User: The target is a response regulator from Desulfocurvibacter africanus, containing CheY-like receiver, AAA-type ATPase and DNA-binding domains.

Target sequence, possibly a single domain: MKPSIPWRILVTDRNPRVRRLLCRELEREGFRVLSASGWSEIARAMDNGVDCVVMDLNLPSQAGQDGAVLLEQLKRNSPDVPVVVHAFSSEEALEAGTLRLASAVVEKSGNTEDLKAAVRRVLAHGSGGRKA

Starting nanobody, numbered sequentially: EVQLVESGGGLVQTGGSLRLSCTASGSLSSIKLAGWYRQVPGTQYELVAGITSSGKTSYEDSVKGRFTISRDNAKNTLYLQMNSLKPEDTGMYYCAGGYGGKLLGSWGQGTQVTVSS

Co-folded model of the target and the binder:
């Protein structure tokens, strides 16, 4: 059987237990999952090719920058890679300006079904989170 | 999937006002994050304003103080009140919403706003 090349998903979260859960759940969907806990790991992963990023707005930053600055840096460096923002609330996502930059926004919850659906949709559409 | 239909655009002189409406085919109260976008032909979409289901709002700097986003869940309608309009506000206006990884509705046909000098 010839291997297929699965979509590569970069998962970020400041909480290593959440990161591990998300990795496991997305791997069950057939994705190849990479994880990162900070900007240097994100940059390294992006250099090797990533098809979608699940972005935690609360990642610690060495410069004390907030998640909005990190999101802007990511989109500037890799504008074609869709970003799914994983936020504690819609208010957090709104205040960070994610509607302009994110392909989707998903609230953190006790199950991962909304996140899985968002990842699949942004990969299917290729950009922006808009209908073609 | 919820559909959103925009209306209320038109031609107005500089300094004038318009009120855009966006009616949802499903319950607007289930939409936790919604907003208005605009596009000048040949350009990228620009976020104008966003609103959460709890009523918290955010605006792009170029429209702060002139535009007000609001929602009326009983009428399933999102509004954009546009005051002190300028020629640079000219464009096609779309409403959109998303939460839970879902894009709400089609962006529809949009509604044209034209501000003459």

Model: All structures and binding outcomes here are computed, not measured.

User: What does the first step, Gly105Gln in the binder's CDR3, do?

Model: It comes out ahead in the prediction and is carried forward. Glycine has no steady contact, whereas glutamine grazes the target's Arg121. The pose also shifts: binder Gly101 gains backbone hydrogen bonds to target Glu107 and Asp114, and binder Lys102 settles against Asp114. Binder Lys56 loses its salt bridge to target Glu95, and binder Tyr99 leaves target Ser90 and Glu107. The gain may owe more to this rearrangement than to glutamine's own contact.

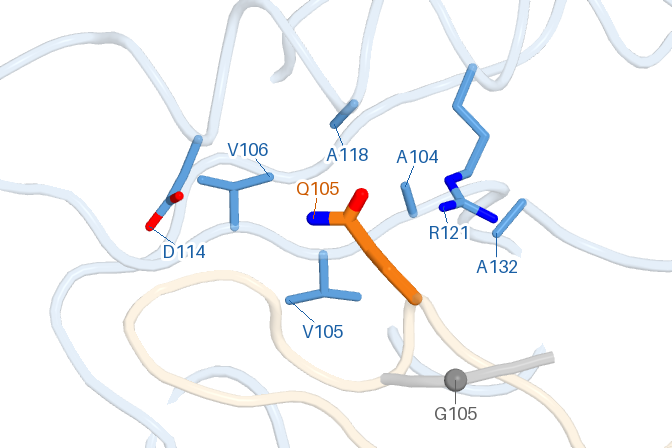
Gly105Gln near target Val105, Asp114 and Arg121, with the old binder laid onto the new pose (old residue gray, new orange, target blue). Each close-up shows one of several predicted models, with close polar atoms joined by dashes; the description keeps to bonds found in a majority of the models.

User: What about Lys32Asp in CDR1?

Model: It falls far behind the best design so far in the prediction. Lysine forms a salt bridge with the target's Glu107, while the aspartate variant cannot be placed reliably. Putting a negative charge near that glutamate probably turns attraction into repulsion.

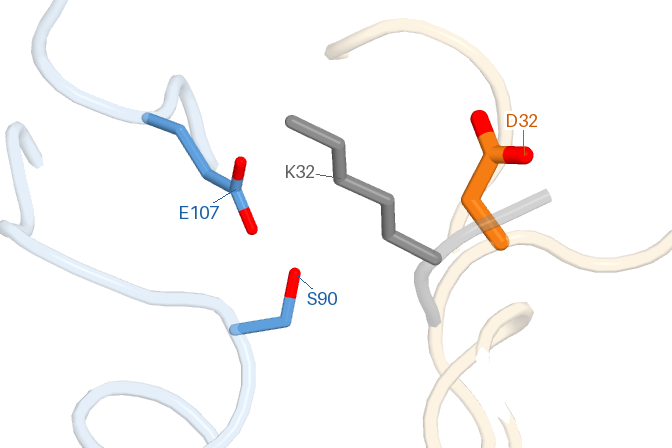
Lys32Asp with target Ser90 and Glu107.

User: And Gly101Pro in CDR3?

Model: The prediction puts it behind. Glycine's backbone hydrogen-bonds to target Glu107 and Asp114, but with proline the binding pose is uncertain. Proline lacks a backbone NH and restricts the loop's shape, either of which could disrupt those bonds.

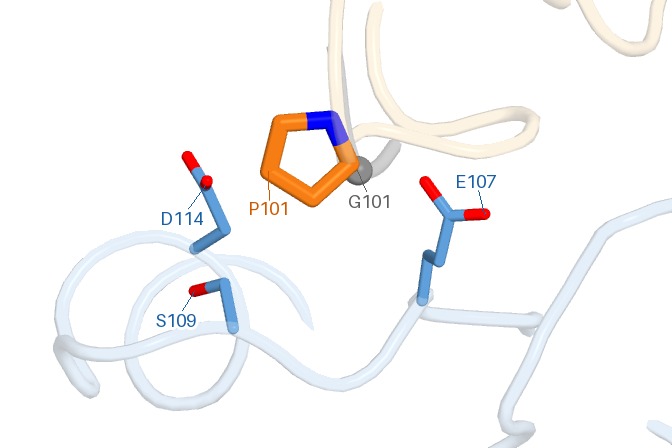
Gly101Pro with target Glu107, Ser109 and Asp114.

User: How does Leu33Val, in CDR1, fare?

Model: It comes out far behind in the prediction. Leucine rests on a hydrophobic patch formed by target Ala93, Leu94 and Leu99. Valine yields no dependable pose, perhaps because it is too short to fill that space.

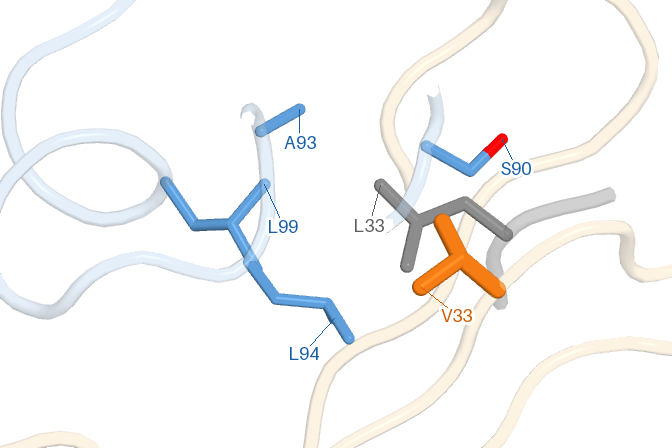
Leu33Val with target Ala93, Leu94 and Leu99.

User: What happens with Leu103Glu in CDR3?

Model: This substitution trails by a wide margin in the prediction. Leucine lies against target Ser90, Val105 and Glu107, and its backbone pairs with that of Val105, a strand residue. With glutamate the placement is unresolved. A negative charge is probably unwelcome between a hydrophobic valine and another glutamate.

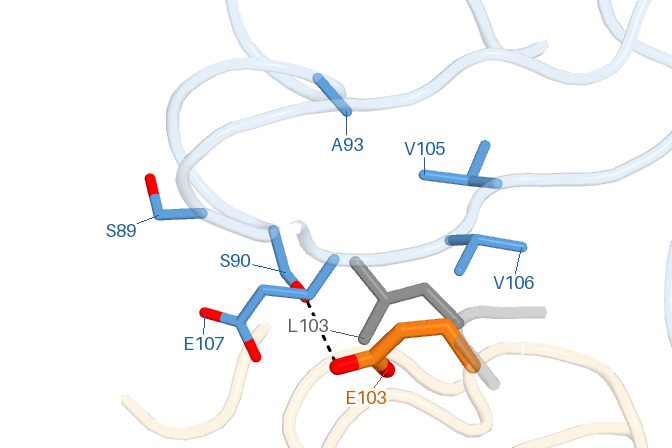
Leu103Glu with target Ser90, Val105 and Glu107.

User: And at the neighboring position, Leu104Val?

Model: It comes out behind in the prediction. Leucine contacts the target's Leu99, while the valine variant has no trustworthy pose. A shorter side chain that branches close to the backbone may fit this spot poorly.

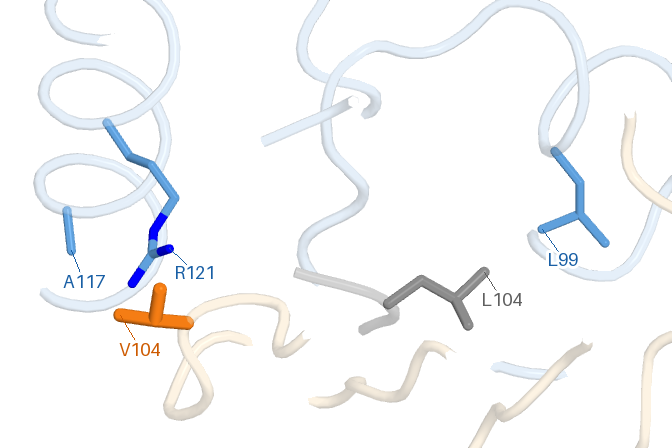
Leu104Val near target Leu99 and Arg121, with the variant laid onto the earlier design's pose.

User: What does Leu103Phe do?

Model: It comes out about level in the prediction, so leucine stays. Phenylalanine keeps leucine's contacts and backbone pairing, and also reaches target Ser89 and Ala93. Binder Gln105 gains a hydrogen bond to the backbone of target Val105, but binder Tyr37 loses its packing against target Leu99. The ring seems to fit, with gains and losses perhaps cancelling.

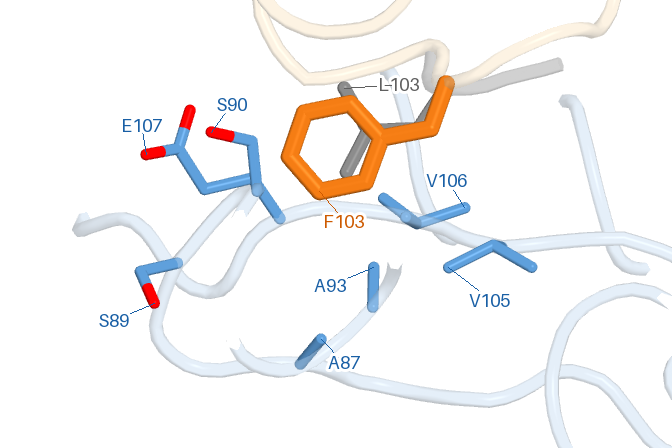
Leu103Phe with target Ser89, Ser90, Ala93, Val105 and Glu107.

User: How about Leu33Glu?

Model: In the prediction it lands far behind. Leucine's fit against target Ala93, Leu94 and Leu99 gives way to an uncertain pose. Burying a charge on this nonpolar patch is likely to be costly.

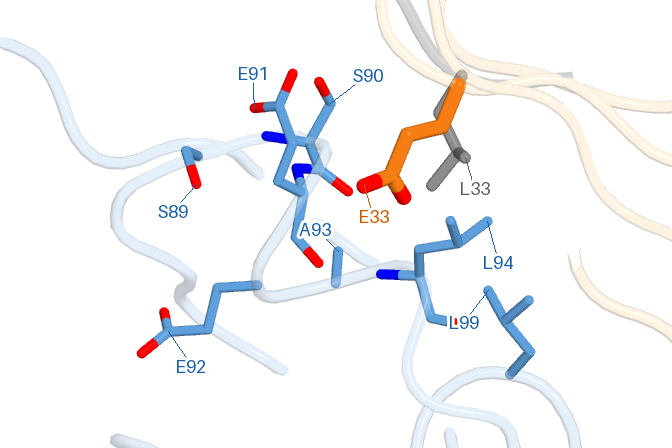
Leu33Glu near target Ala93, Leu94 and Leu99, with the variant laid onto the earlier design's pose.

User: What comes of Ser54Gly in CDR2?

Model: This step comes out ahead in the prediction and becomes the best design so far, keeping Gln105. Serine only brushes the target's Glu91, and glycine makes no lasting contact, so the contacts do not explain the gain. Glycine may let the loop turn more comfortably.

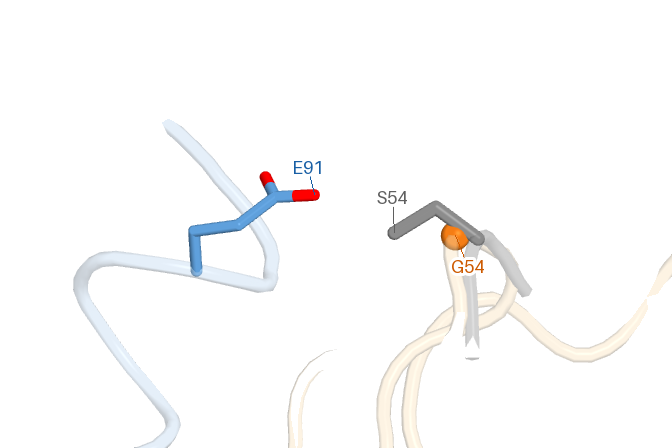
Ser54Gly with target Glu91.

User: And Leu103Met?

Model: The prediction leaves it far behind. Methionine keeps the contacts with target Ser90, Val105 and Glu107, along with the backbone pairing. The losses lie in the binder's framework, where Tyr37, Leu47 and Trp107 stop packing against target Leu99, Arg100 and Arg130, respectively. Flexible methionine may seat the binder less well than leucine or phenylalanine, though the local contacts do not show why.

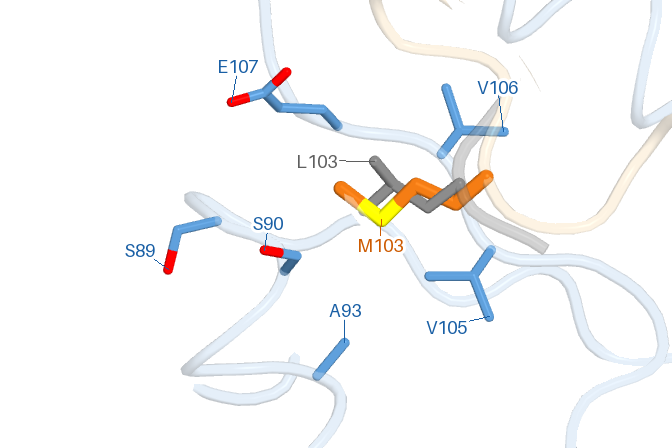
Leu103Met with target Ser90, Val105 and Glu107.

User: What about Leu33Phe?

Model: It comes out a long way behind in the prediction. Leucine here touches target Leu94 and Leu99, and phenylalanine leaves the pose in doubt. Since valine and glutamate also lose, the site seems to select for size and shape as well as hydrophobicity.

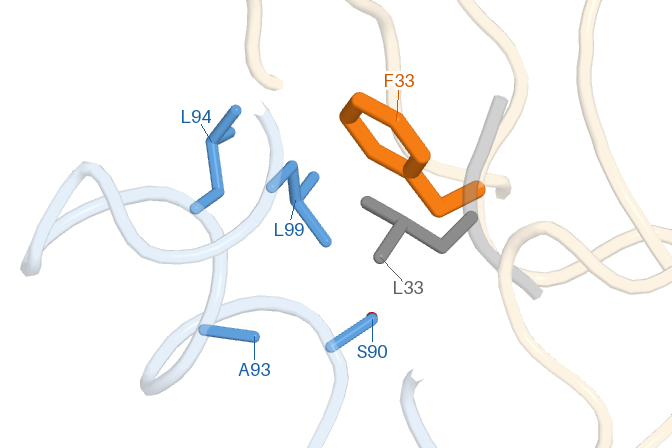
Leu33Phe with target Ala93, Leu94 and Leu99.

User: How does Leu104Ile compare?

Model: It drops far behind in the prediction. Leucine's contact with target Leu99 is replaced by glancing contacts with target Ala104 and Val105. The pose moves, binder Gly101 loses its hydrogen bonds to target Glu107 and Asp114, and binder Thr52 leaves target Ser90. Isoleucine matches leucine in size but branches near the backbone like valine, so that branching may be the shared problem.

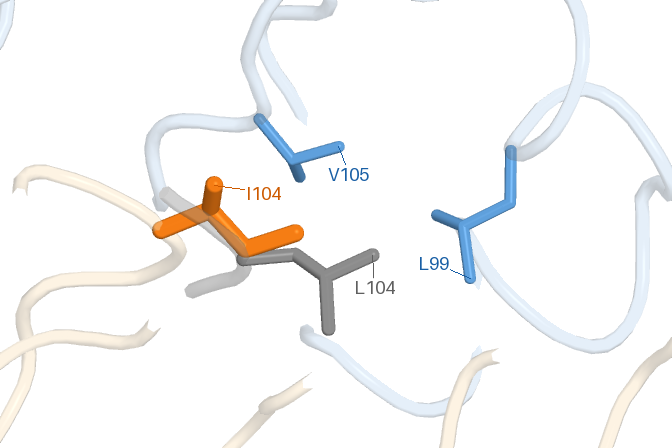
Leu104Ile with target Leu99 and Val105.

User: What does Ser58Leu do in CDR2?

Model: It comes out far ahead in the prediction, joining Gln105 and Gly54 in the best design so far. Serine touches only the target's Leu94, whereas leucine extends across Leu94, Glu95 and Ala96. Binder Thr52 also gains a hydrogen bond to target Glu91. The larger nonpolar side chain probably covers more of the hydrophobic patch's edge and steadies CDR2.

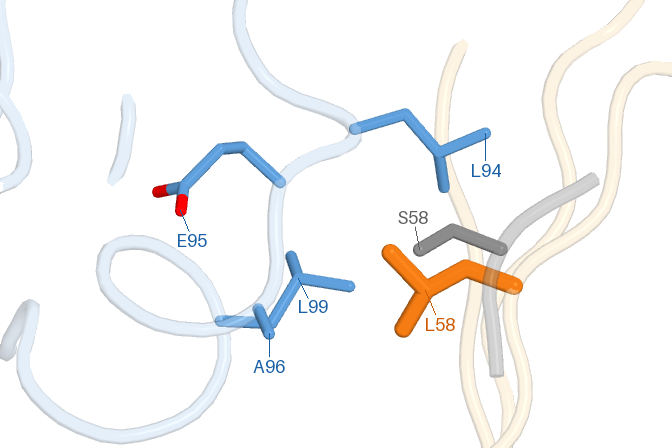
Ser58Leu with target Leu94, Glu95 and Ala96.

User: And Gly100Val in CDR3?

Model: The prediction places it far behind. Glycine lightly touches target Glu107, and valine finds no steady partner. In the shifted pose, binder Leu33 gains contact with target Leu99, but binder Gly101 loses its backbone bond to target Glu107, and binder Leu103 leaves target Ser90 and Glu107. The loop may need glycine's small size or flexibility to lie along the target's strand.

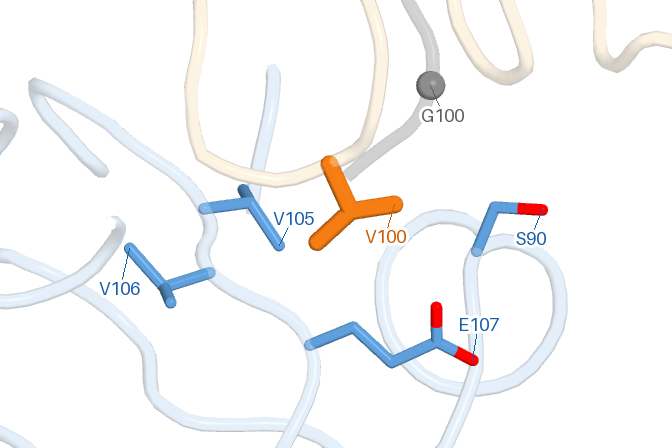
Gly100Val near target Ser90, Val105 and Glu107, with the old binder laid onto the new pose.

User: What does Leu33Phe do now that Leu58 is present?

Model: It again comes out far behind in the prediction. Leucine sits against target Ala93 and Leu94, while phenylalanine meets Leu94 and Leu99 in an altered pose. Binder Lys32 gains a hydrogen bond to target Ser90, but binder Thr52 loses its hold on target Glu91, and binder Tyr45 leaves target Arg130. The bulky ring appears to push the binder out of position.

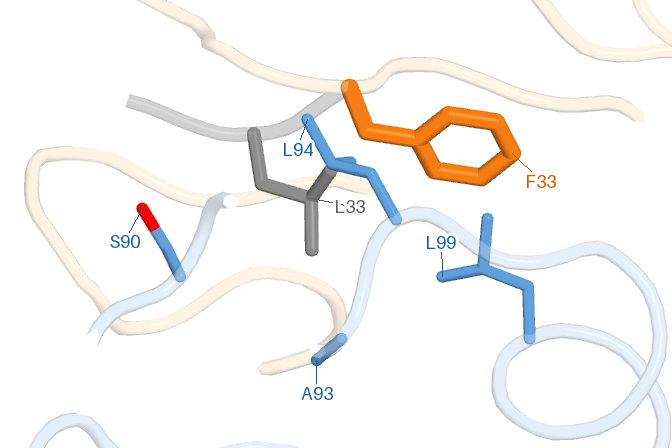
Leu33Phe with target Ser90, Ala93, Leu94 and Leu99.

User: Which design is best overall, and what does this target want from a binder?

Model: The best combines Gly105Gln, Ser54Gly and Ser58Leu. It comes out far ahead of the start in the prediction, with a confidently modelled interface.

Final sequence: EVQLVESGGGLVQTGGSLRLSCTASGSLSSIKLAGWYRQVPGTQYELVAGITSGGKTLYEDSVKGRFTISRDNAKNTLYLQMNSLKPEDTGMYYCAGGYGGKLLQSWGQGTQVTVSS

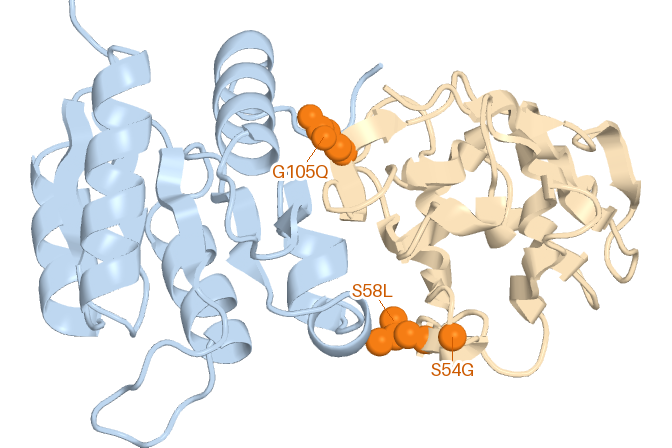
The final complex, with the target pale blue, the binder pale orange and side chains that differ from the start as orange spheres.

The predictions favor leucine at binder positions 33 and 58, covering the hydrophobic surface around target Leu94, with binder Thr52 hydrogen-bonding to target Glu91. They also favor a positive charge at binder position 32, opposite target Glu107.

In CDR3, they favor glycine at 100 and 101, leucine or phenylalanine at 103, and leucine at 104, letting the loop's backbone pair with target Val105 and Glu107. Glutamine at binder position 105, against target Arg121, and glycine at 54 also help, for less certain reasons. The framework adds modelled contacts that no substitution tests: binder Tyr37 and Leu47 meet target Leu99, Tyr45 and Trp107 meet target Arg130, and Glu1 and Glu60 form salt bridges with target Arg121 and Arg100, respectively.

In the binder, the predictions argue against negative charge at 32, 33 or 103, valine or phenylalanine at 33, valine at 100, proline at 101, methionine at 103, and valine or isoleucine at 104. Even a swap between similar hydrophobic side chains can be costly in these models, so shape appears to matter as much as hydrophobicity.